Reading a nanobody interface on a phage tail assembly protein

A tyrosine, able both to pack with its ring and to hydrogen-bond with its hydroxyl, sits beside a phenylalanine on a helix of our target, a phage tail assembly protein from Pseudomonas.

The target sequence is: MNQATVKKVPAWLSLSALAAVVTLTRPSNANGVLVETFTLRAPVVREVRAADKASNGDEEQRELMLFAGLAEVGVKDLEGLKLTDYRRVQAAYSHLVPETDYTNEMPSWLSVTTDQAVVTLSCPSEINGVSVDTLALRSPTVGDVRAANRDAAGDAEQRELVLFASLAGAPIADLEGLKLVDFNRLQAGYFRMDQDDGI

The starting binder, a 119-residue nanobody, is: QLQLVESGGGLVQPGGSLRLSCEASGFTDSIVAMGWYRQAPGKQRELVAFIAPFYNKGYADSVKGRFTISRDNAKNTVYLQMNSLRPEDTAIYYCAATADLLDPLKTYWGKGTPVTVSS

Modelled complex:
């Protein structure tokens, strides 16, 4: 469970770990139907990577394609939103995928030792055929890092998937199915394990 | 060897915009994130924004809502879109690649690009 600073949730936004329901300021077309709300799913890792590849480096196009997929609408439906309502959709996404917390304090969802990082997931996920509430990364060896680099051929996202899959003892496909917020927690855990505190 | 080359700095009026670019070459296996730091005269270098794989982004409180970091994986290039610039944003901006966001000693630096915000 995320224990970072609690943000105010606007009256037009209904949140869960799995989705955000955005009440629009005015009805808008979606898939040929006039709607008063948009519902965005919380993204999984594979959806974010797919949007990146499909957008050819255009960040605005990437966002539109990602949001369209999450809301199960067309890009033209998003382009048809009043700008204020599109900003509501953007804000909803930022609640589903909070920004990384810079504080030196250990987040409540993270426990780090010299041997592993254990993260509490924002919602249960299926890992190795089992629904789990936590996921552990063992500390990497030099060998782990070298193997991931060879396999990834310069693709940093692939490198991280290969590395974390090895460290978690899980298939890459299972990590691709994690909610993005939970993958971000794994990254934070990895960063904290990589520190040398001098002791 | 990792090389980081910044561009896009310059002189701009308050309220204006700039887009910084950083192209990375010679990437090493210890790097997990890229980002931007800045150093104003007489101040310590501070993190402005970072981006890690899968577009995991973070910003300093002082720039949230005004600055946007992005990455073009195909070009190994990281961008910082700086909008609504203020005189307090005046600094040398450094592209950085790091194995540890909280430890500047594990950070590789570009040469910096100056940004001046004044009338």
């Amino acid at each position: 469970m995320n224990q970072a600073t609690v943000k105010k949730v606007p009256a037009w936004l209904s949140l869960s770990a799995l989705a955000a329901v955005v009440t629009l300021t005015r009805p808008s077309n979606a898939n040929g139907v006039l709607v008063e709300t948009f519902t965005l799913r919380a993204p999984v890792v594979r959806e974010v990577r797919a949007a990146d590849k499909a957008s050819n480096g255009d960040e605005e196009q990437r966002e539109l394609m990602l949001f369209a997929g999450l809301a199960e609408v067309g890009v033209k439906d998003l382009e048809g939103l009043k700008l204020t309502d599109y900003r509501r959709v953007q804000a909803a996404y930022s609640h589903l995928v909070p920004e990384t917390d810079y504080t030196n304090e250990m987040p409540s969802w993270l426990s780090v030792t010299t041997d592993q990082a254990v993260v509490t997931l924002s919602c249960p996920s299926e890992i190795n055929g089992v629904s789990v509430d936590t996921l552990a990364l063992r500390s990497p060896t030099v060998g782990d890092v070298r193997a991931a680099n060879r396999d990834a051929a310069g693709d940093a996202e692939q490198r991280e998937l290969v590395l974390f899959a090895s460290l978690a003892g899980a298939p890459i496909a299972d990590l691709e199915g994690l909610k993005l917020v939970d993958f971000n927690r794994l990254q934070a855990g990895y960063f904290r394990m990589d520190q040398d505190d001098g002791i | 060897q990792l090389q980081l080359v910044e561009s896009g700095g310059g002189l701009v009026q308050p309220g204006g915009s700039l887009r910084l670019s950083c192209e990375a070459s010679g990437f090493t296996d210890s790097i997990v994130a890229m980002g931007w730091y800045r150093q104003a005269p007489g101040k310590q270098r501070e993190l402005v924004a970072f981006i890690a794989p899968f577009y995991n982004k973070g910003y300093a409180d002082s720039v949230k809502g005004r600055f946007t970091i992005s990455r073009d994986n195909a070009k190994n290039t990281v961008y910082l879109q700086m909008n609504s610039l203020r005189p307090e944003d005046t600094a040398i901006y450094y592209c950085a690649a790091t194995a540890d966001l909280l430890d500047p000693l594990k950070t590789y630096w570009g040469k910096g690009t100056p940004v001046t915000v004044s009338s």

All structures and binding effects here come from computation, not experiment. Numbering runs sequentially along each chain, without an antibody scheme. Each step mutates the best design so far and is compared with it.

Q: How does D100Q, in the binder's CDR3, alter the interaction with the target?

A: The predicted interaction is enhanced, and the mutation is kept. The starting design has no reliable pose, whereas Q100 rests on target V145 and hydrogen-bonds to R159, Y190 and D194. A neutral amide probably suits this spot because it can donate and accept hydrogen bonds without repelling D194.

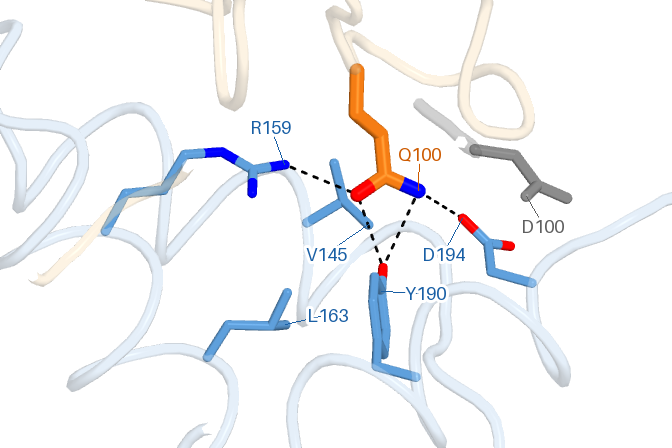
D100Q, with the old binder laid onto the new pose, shows the old side chain in gray, the new in orange, and target V145, R159, Y190 and D194 in blue. The close-ups each come from a single predicted structure, whose polar contacts are dashed; the text goes by what most predictions agree on, which may be fewer bonds.

Q: With Y55F in CDR2 and L105Y in CDR3, does the binder become less sticky?

A: Yes, far less sticky in the prediction, with no dependable pose. Binder Y55 had hydrogen-bonded to target E59, and phenylalanine lacks its hydroxyl. Binder L105 had nestled against target Y190, F191 and D194, where tyrosine adds bulk. Either change could be responsible.

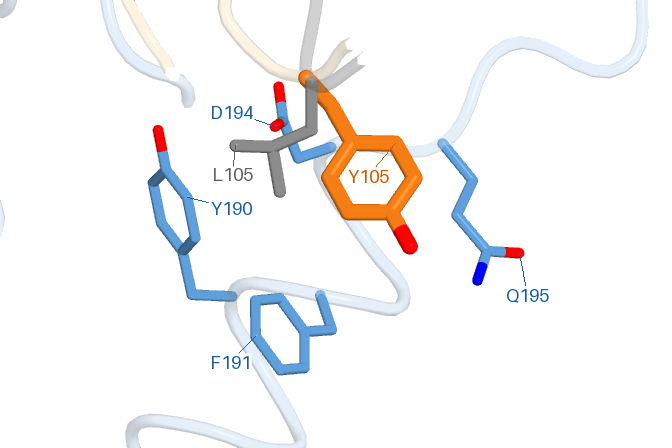
L105Y is shown with target Y190, F191 and D194.

Q: The claim is that Y55Q with N56Q, both in CDR2, makes a better binder. Agree or disagree?

A: Disagree; it is predicted to bind far worse and cannot be placed reliably. Binder N56 had hydrogen-bonded to target T100 and Q187, a spacing that the longer glutamine may overshoot. The binder also gives up the Y55 ring that lay against target E59 and R62.

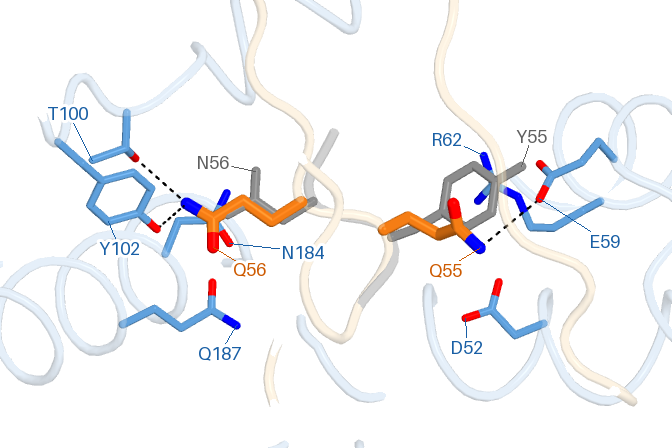
Y55Q and N56Q appear with target E59, R62, T100 and Q187.

Q: Which tag fits Y55D alone: better, worse or tie?

A: Worse, as modelled, and the pose is uncertain. Aspartate removes the ring and brings a negative charge toward target E59, so repulsion is a plausible cause.

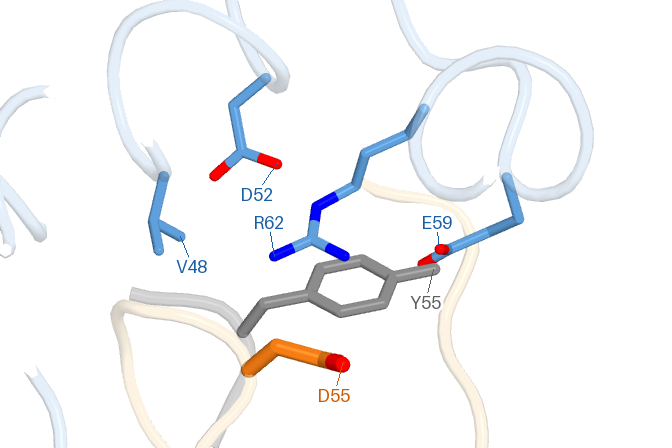
Y55D is shown with target D52, E59 and R62.

Q: What do A52T in CDR2 and P104Y in CDR3 do to the interaction?

A: The computed interaction is diminished, and no clear pose emerges. Binder A52 only grazed target Q187, and binder P104 only grazed target D194. Both replacements are larger, but such faint contacts do not explain the loss.

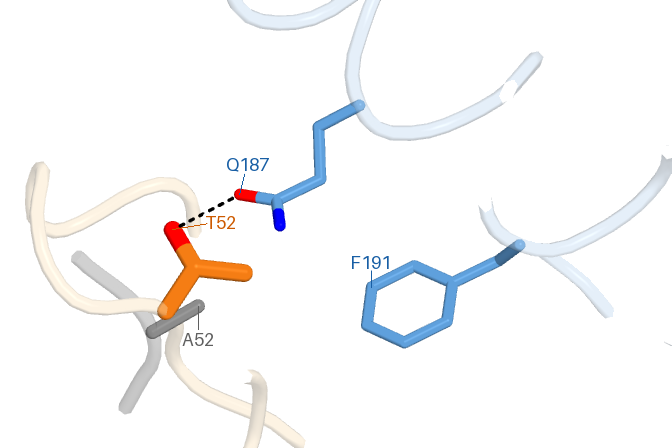
A52T appears with target Q187 and F191.

Q: Does L105I make the binder less sticky?

A: Yes, it is expected to be less sticky, with no trustworthy pose. Isoleucine is as hydrophobic as leucine but branches nearer the backbone, which suggests that shape matters against target Y190, F191 and D194.

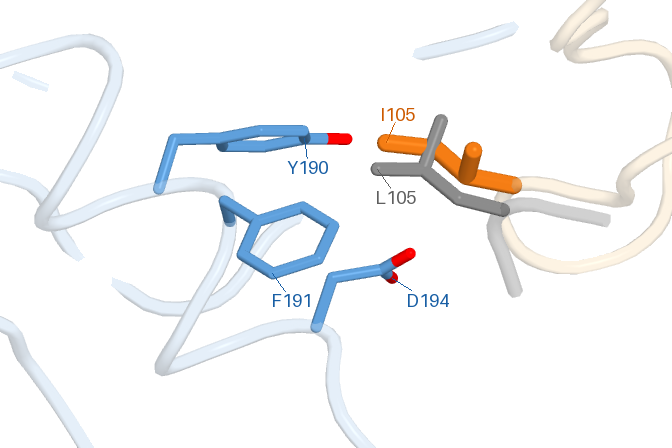
L105I is shown with target Y190, F191 and D194.

Q: Suppose I31L in CDR1 with L105Y is called a better binder. Do you agree?

A: Disagree; predicted binding is far worse, and the pose is unresolved. Binder I31 had only brushed target A156. Suspicion falls more on replacing the well-packed L105, though the pair cannot settle that.

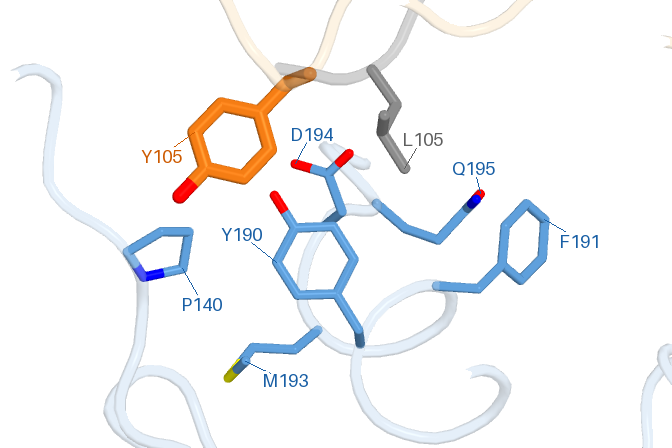
L105Y appears with target P140, Y190, F191 and D194.

Q: Is F54I with Y59P, both in CDR2, better, worse or a tie?

A: Far worse by prediction, without a reliable pose. Binder F54 had lain among target V45, R49, E157, L161 and F183, a pocket that isoleucine may fill poorly. Binder Y59 scarcely reached target E99, but proline could distort the backbone there.

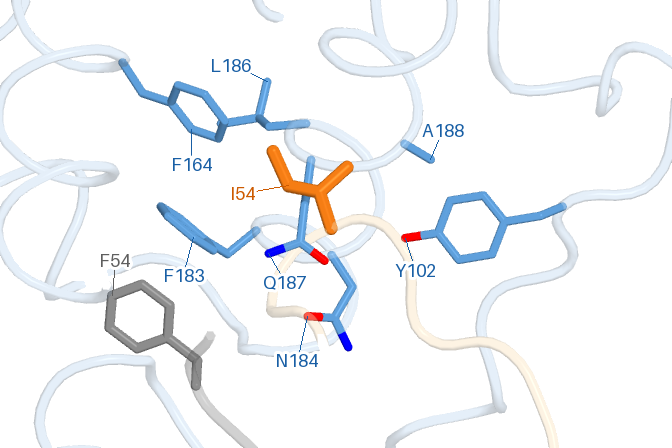
F54I, laid onto the earlier design's pose, is shown with target Y102, F164, F183 and Q187.

Q: How does N56S alter the interaction?

A: The modelled interaction is greatly diminished, and the binder has no settled placement. Binder N56 had bridged target T100 and Q187 while leaning on N184. Serine is probably too short to do the same, and this time no second mutation shares the blame.

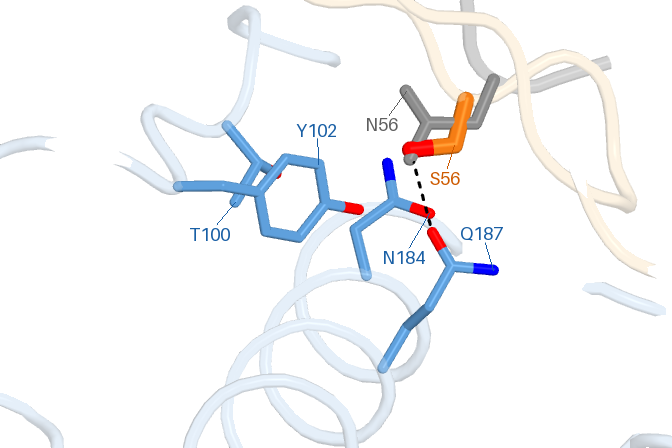
N56S appears with target T100, N184 and Q187.

Q: With S30G in CDR1, does the binder lose stickiness?

A: No, it is predicted to be about equally sticky. Serine skims target N149, and glycine skims N149 and R159, while binder D29 loses its packing against target G154. Little seems to depend on the serine side chain, but S30 stays.

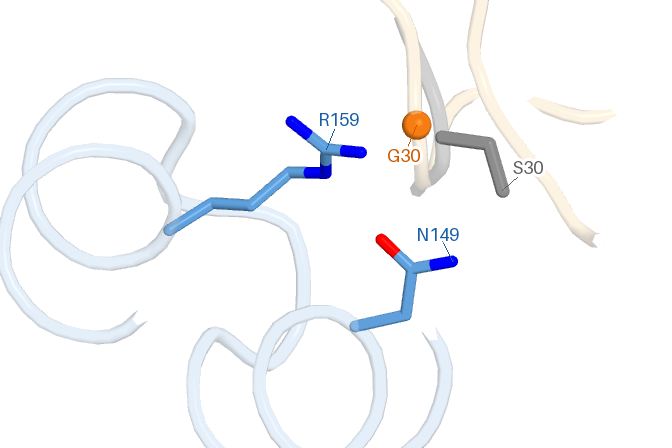
S30G is shown with target N149 and R159.

Q: The claim is that Y55G with G58F, both in CDR2, improves the binder. Agree or disagree?

A: Disagree; computed binding is worse, with an uncertain pose. Glycine removes the side chain that met target E59 and R62. Phenylalanine adds a ring where binder G58 just reached target E99, so lost packing and crowding are both possible.

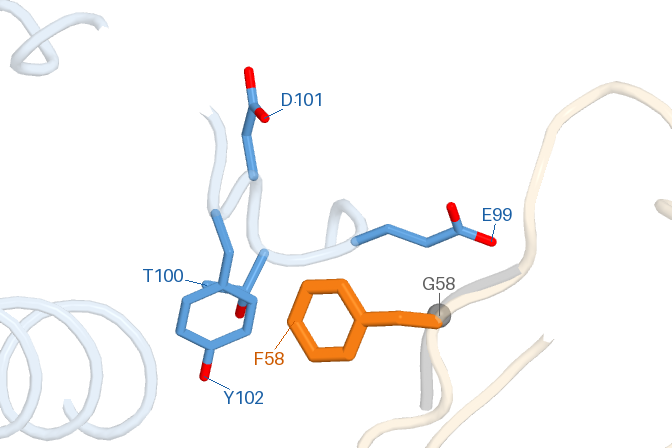
G58F, laid onto the earlier design's pose, appears with target E99, T100 and Y102.

Q: How would you tag P53L with Y55N, both in CDR2: better, worse or tie?

A: Better, as predicted, and both are carried forward. Binder L53 keeps proline's packing against target A156, E157 and E160 and adds a backbone hydrogen bond to Q187, perhaps because leucine has the backbone NH that proline lacks. Binder N55 still touches target R62 but leaves E59, so tyrosine is dispensable in this setting.

Elsewhere, binder D29 gains packing with target A156, and binder A33 with target F191. Binder Q100 trades its hydrogen bonds to target R159 and D194 for packing against R159. Neither mutation can take the credit alone.

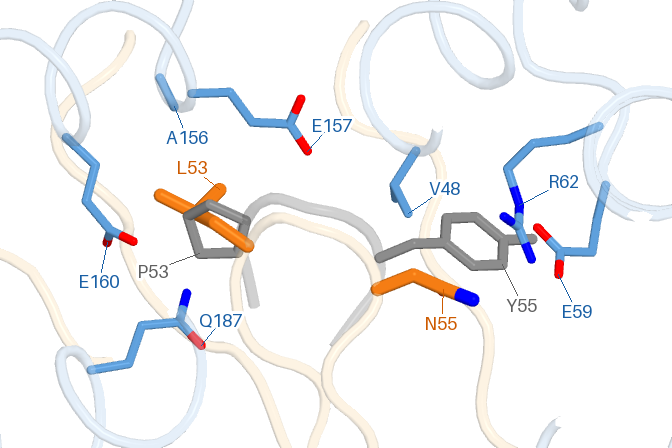
P53L and Y55N are shown with target E59, R62, E157, E160 and Q187.

Q: What does D29M, in CDR1, do to the interaction?

A: The predicted interaction is diminished. Methionine still lies against target G154 but loses aspartate's hydrogen bond to that residue's backbone, along with the contact with target A156. A short polar group seems to suit this loop better.

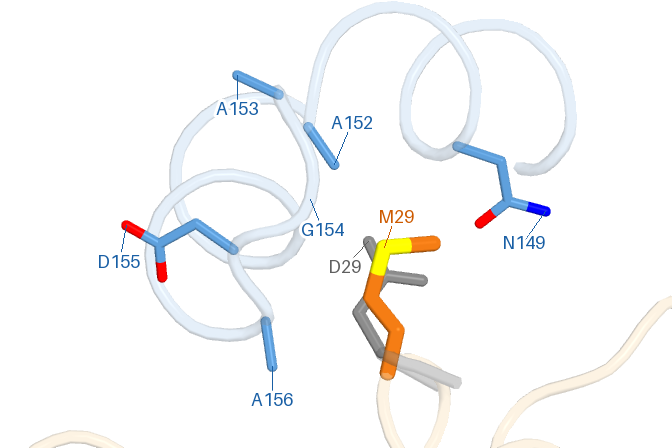
D29M appears with target G154, D155 and A156.

Q: Do F50M and L53I, both in CDR2, leave the binder less sticky?

A: Yes, far less sticky as modelled. Binder M50 still meets target Y102, but binder I53 and D29 both lose target A156, and binder F54 loses its backbone hydrogen bond to target E157. Hydrogen bonds gained from binder N56 to target T100 and binder Q100 to target D194 do not compensate. Isoleucine's branching may shift the loop, or the missing ring may matter.

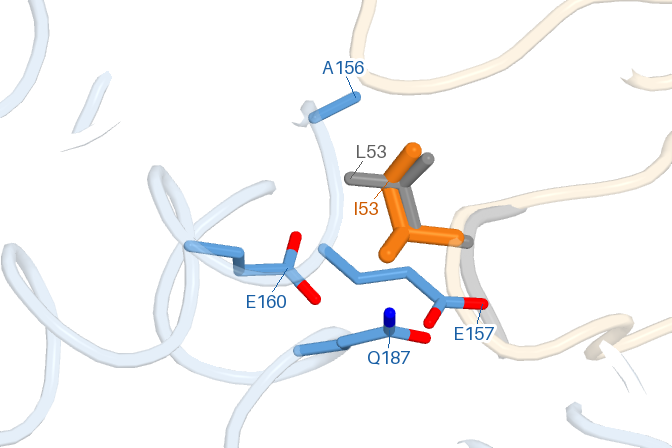
L53I is shown with target A156, E157, E160 and Q187.

Q: Suppose L102V with P104G, both in CDR3, is called a better binder. Do you agree?

A: Agree; it is predicted to bind far better, and both are kept. Binder V102 retains leucine's contact with target R146 and adds V142. Binder G104 grazes target D194, where proline grazed D194 and D196.

The backbones of binder D29 and S30 gain hydrogen bonds to target R159, as does binder N56 to target T100. Meanwhile binder D29 leaves target A156, binder N55 leaves target R62, and binder K57 loses a salt bridge with target E59. A smaller side chain and a more flexible loop may together let the nanobody reseat.

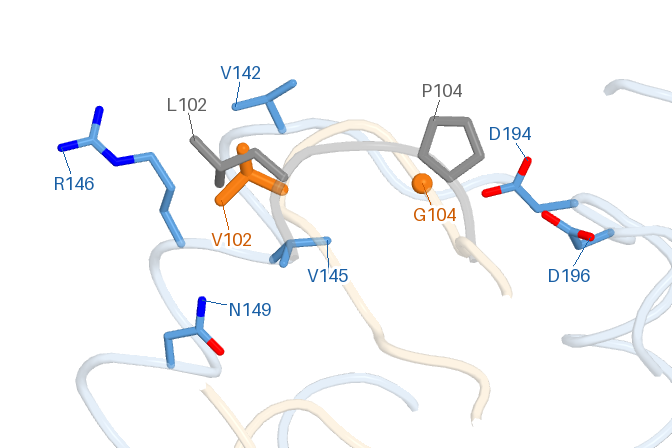
L102V and P104G appear with target V142, R146, D194 and D196.

Q: Is L105Y with T107R, both in CDR3, better, worse or a tie?

A: Worse, by prediction. Binder Y105 keeps leucine's contacts with target Y190, F191 and D194. Binder R107 hydrogen-bonds to the backbone of target G198, whereas threonine had no steady partner. The contacts leave this loss unexplained.

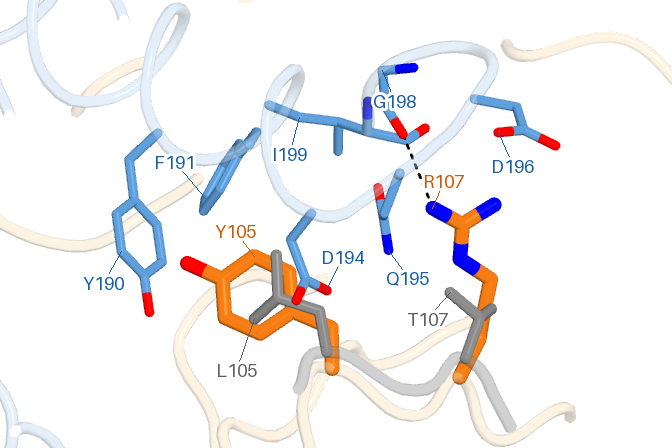
L105Y and T107R are shown with target Y190, F191, D194 and G198.

Q: How do F50Y in CDR2 and L105R in CDR3 alter the interaction?

A: The computed interaction is greatly diminished. Binder Y50 stays against target Y102 and adds a hydrogen bond to the backbone of T100. Salt bridges form from binder R105 to target E160 and from binder K57 to target E59, yet R105 loses target F191. Burying polar groups may cost more than these bonds repay, though the two mutations are not separated.

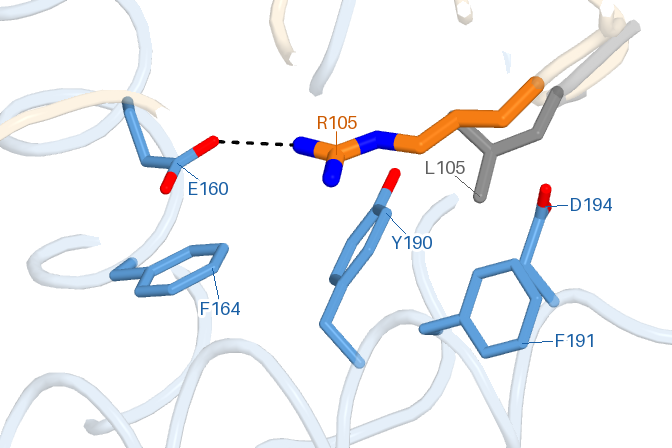
L105R appears with target E160, Y190, F191 and D194.

The best design overall carries P53L, Y55N, D100Q, L102V and P104G. It is predicted to bind far better than the start, with a confidently modelled interface.

Its sequence is: QLQLVESGGGLVQPGGSLRLSCEASGFTDSIVAMGWYRQAPGKQRELVAFIALFNNKGYADSVKGRFTISRDNAKNTVYLQMNSLRPEDTAIYYCAATAQLVDGLKTYWGKGTPVTVSS

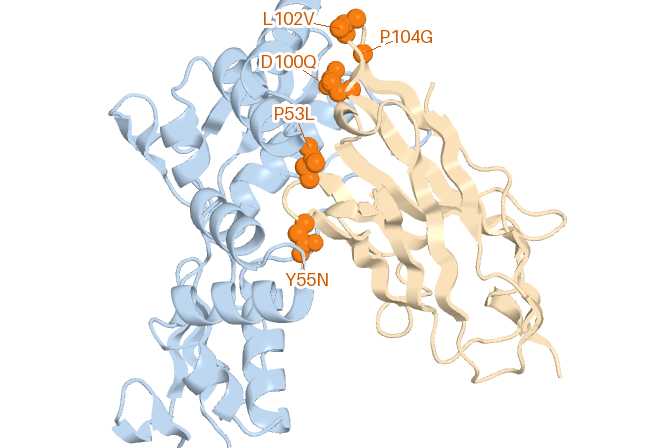
The final complex shows the target in pale blue and the binder in pale orange, with side chains that differ from the start as orange spheres.

In the binder's CDR2, the predictions favor an aromatic F54 in the pocket lined by target V45, L161 and F183, and the short amide of binder N56 between target T100 and Q187. They also favor binder L53 against target A156, E157 and E160, and binder F50 against target Y102, although positions 50, 53 and 54 change only in paired mutations.

In CDR3, they favor a neutral amide at position 100 beside target V145 and Y190, and leucine at 105 against target Y190 and F191. Valine at binder position 102, reaching target V142 and R146, is favored together with glycine at 104. In CDR1, they prefer aspartate to methionine at 29, beside target G154.

The predictions argue against aspartate at binder positions 55 and 100, shortening N56, and reshaping L105. They also caution against judging a mutation by its new hydrogen bonds or salt bridges when it gives up existing packing.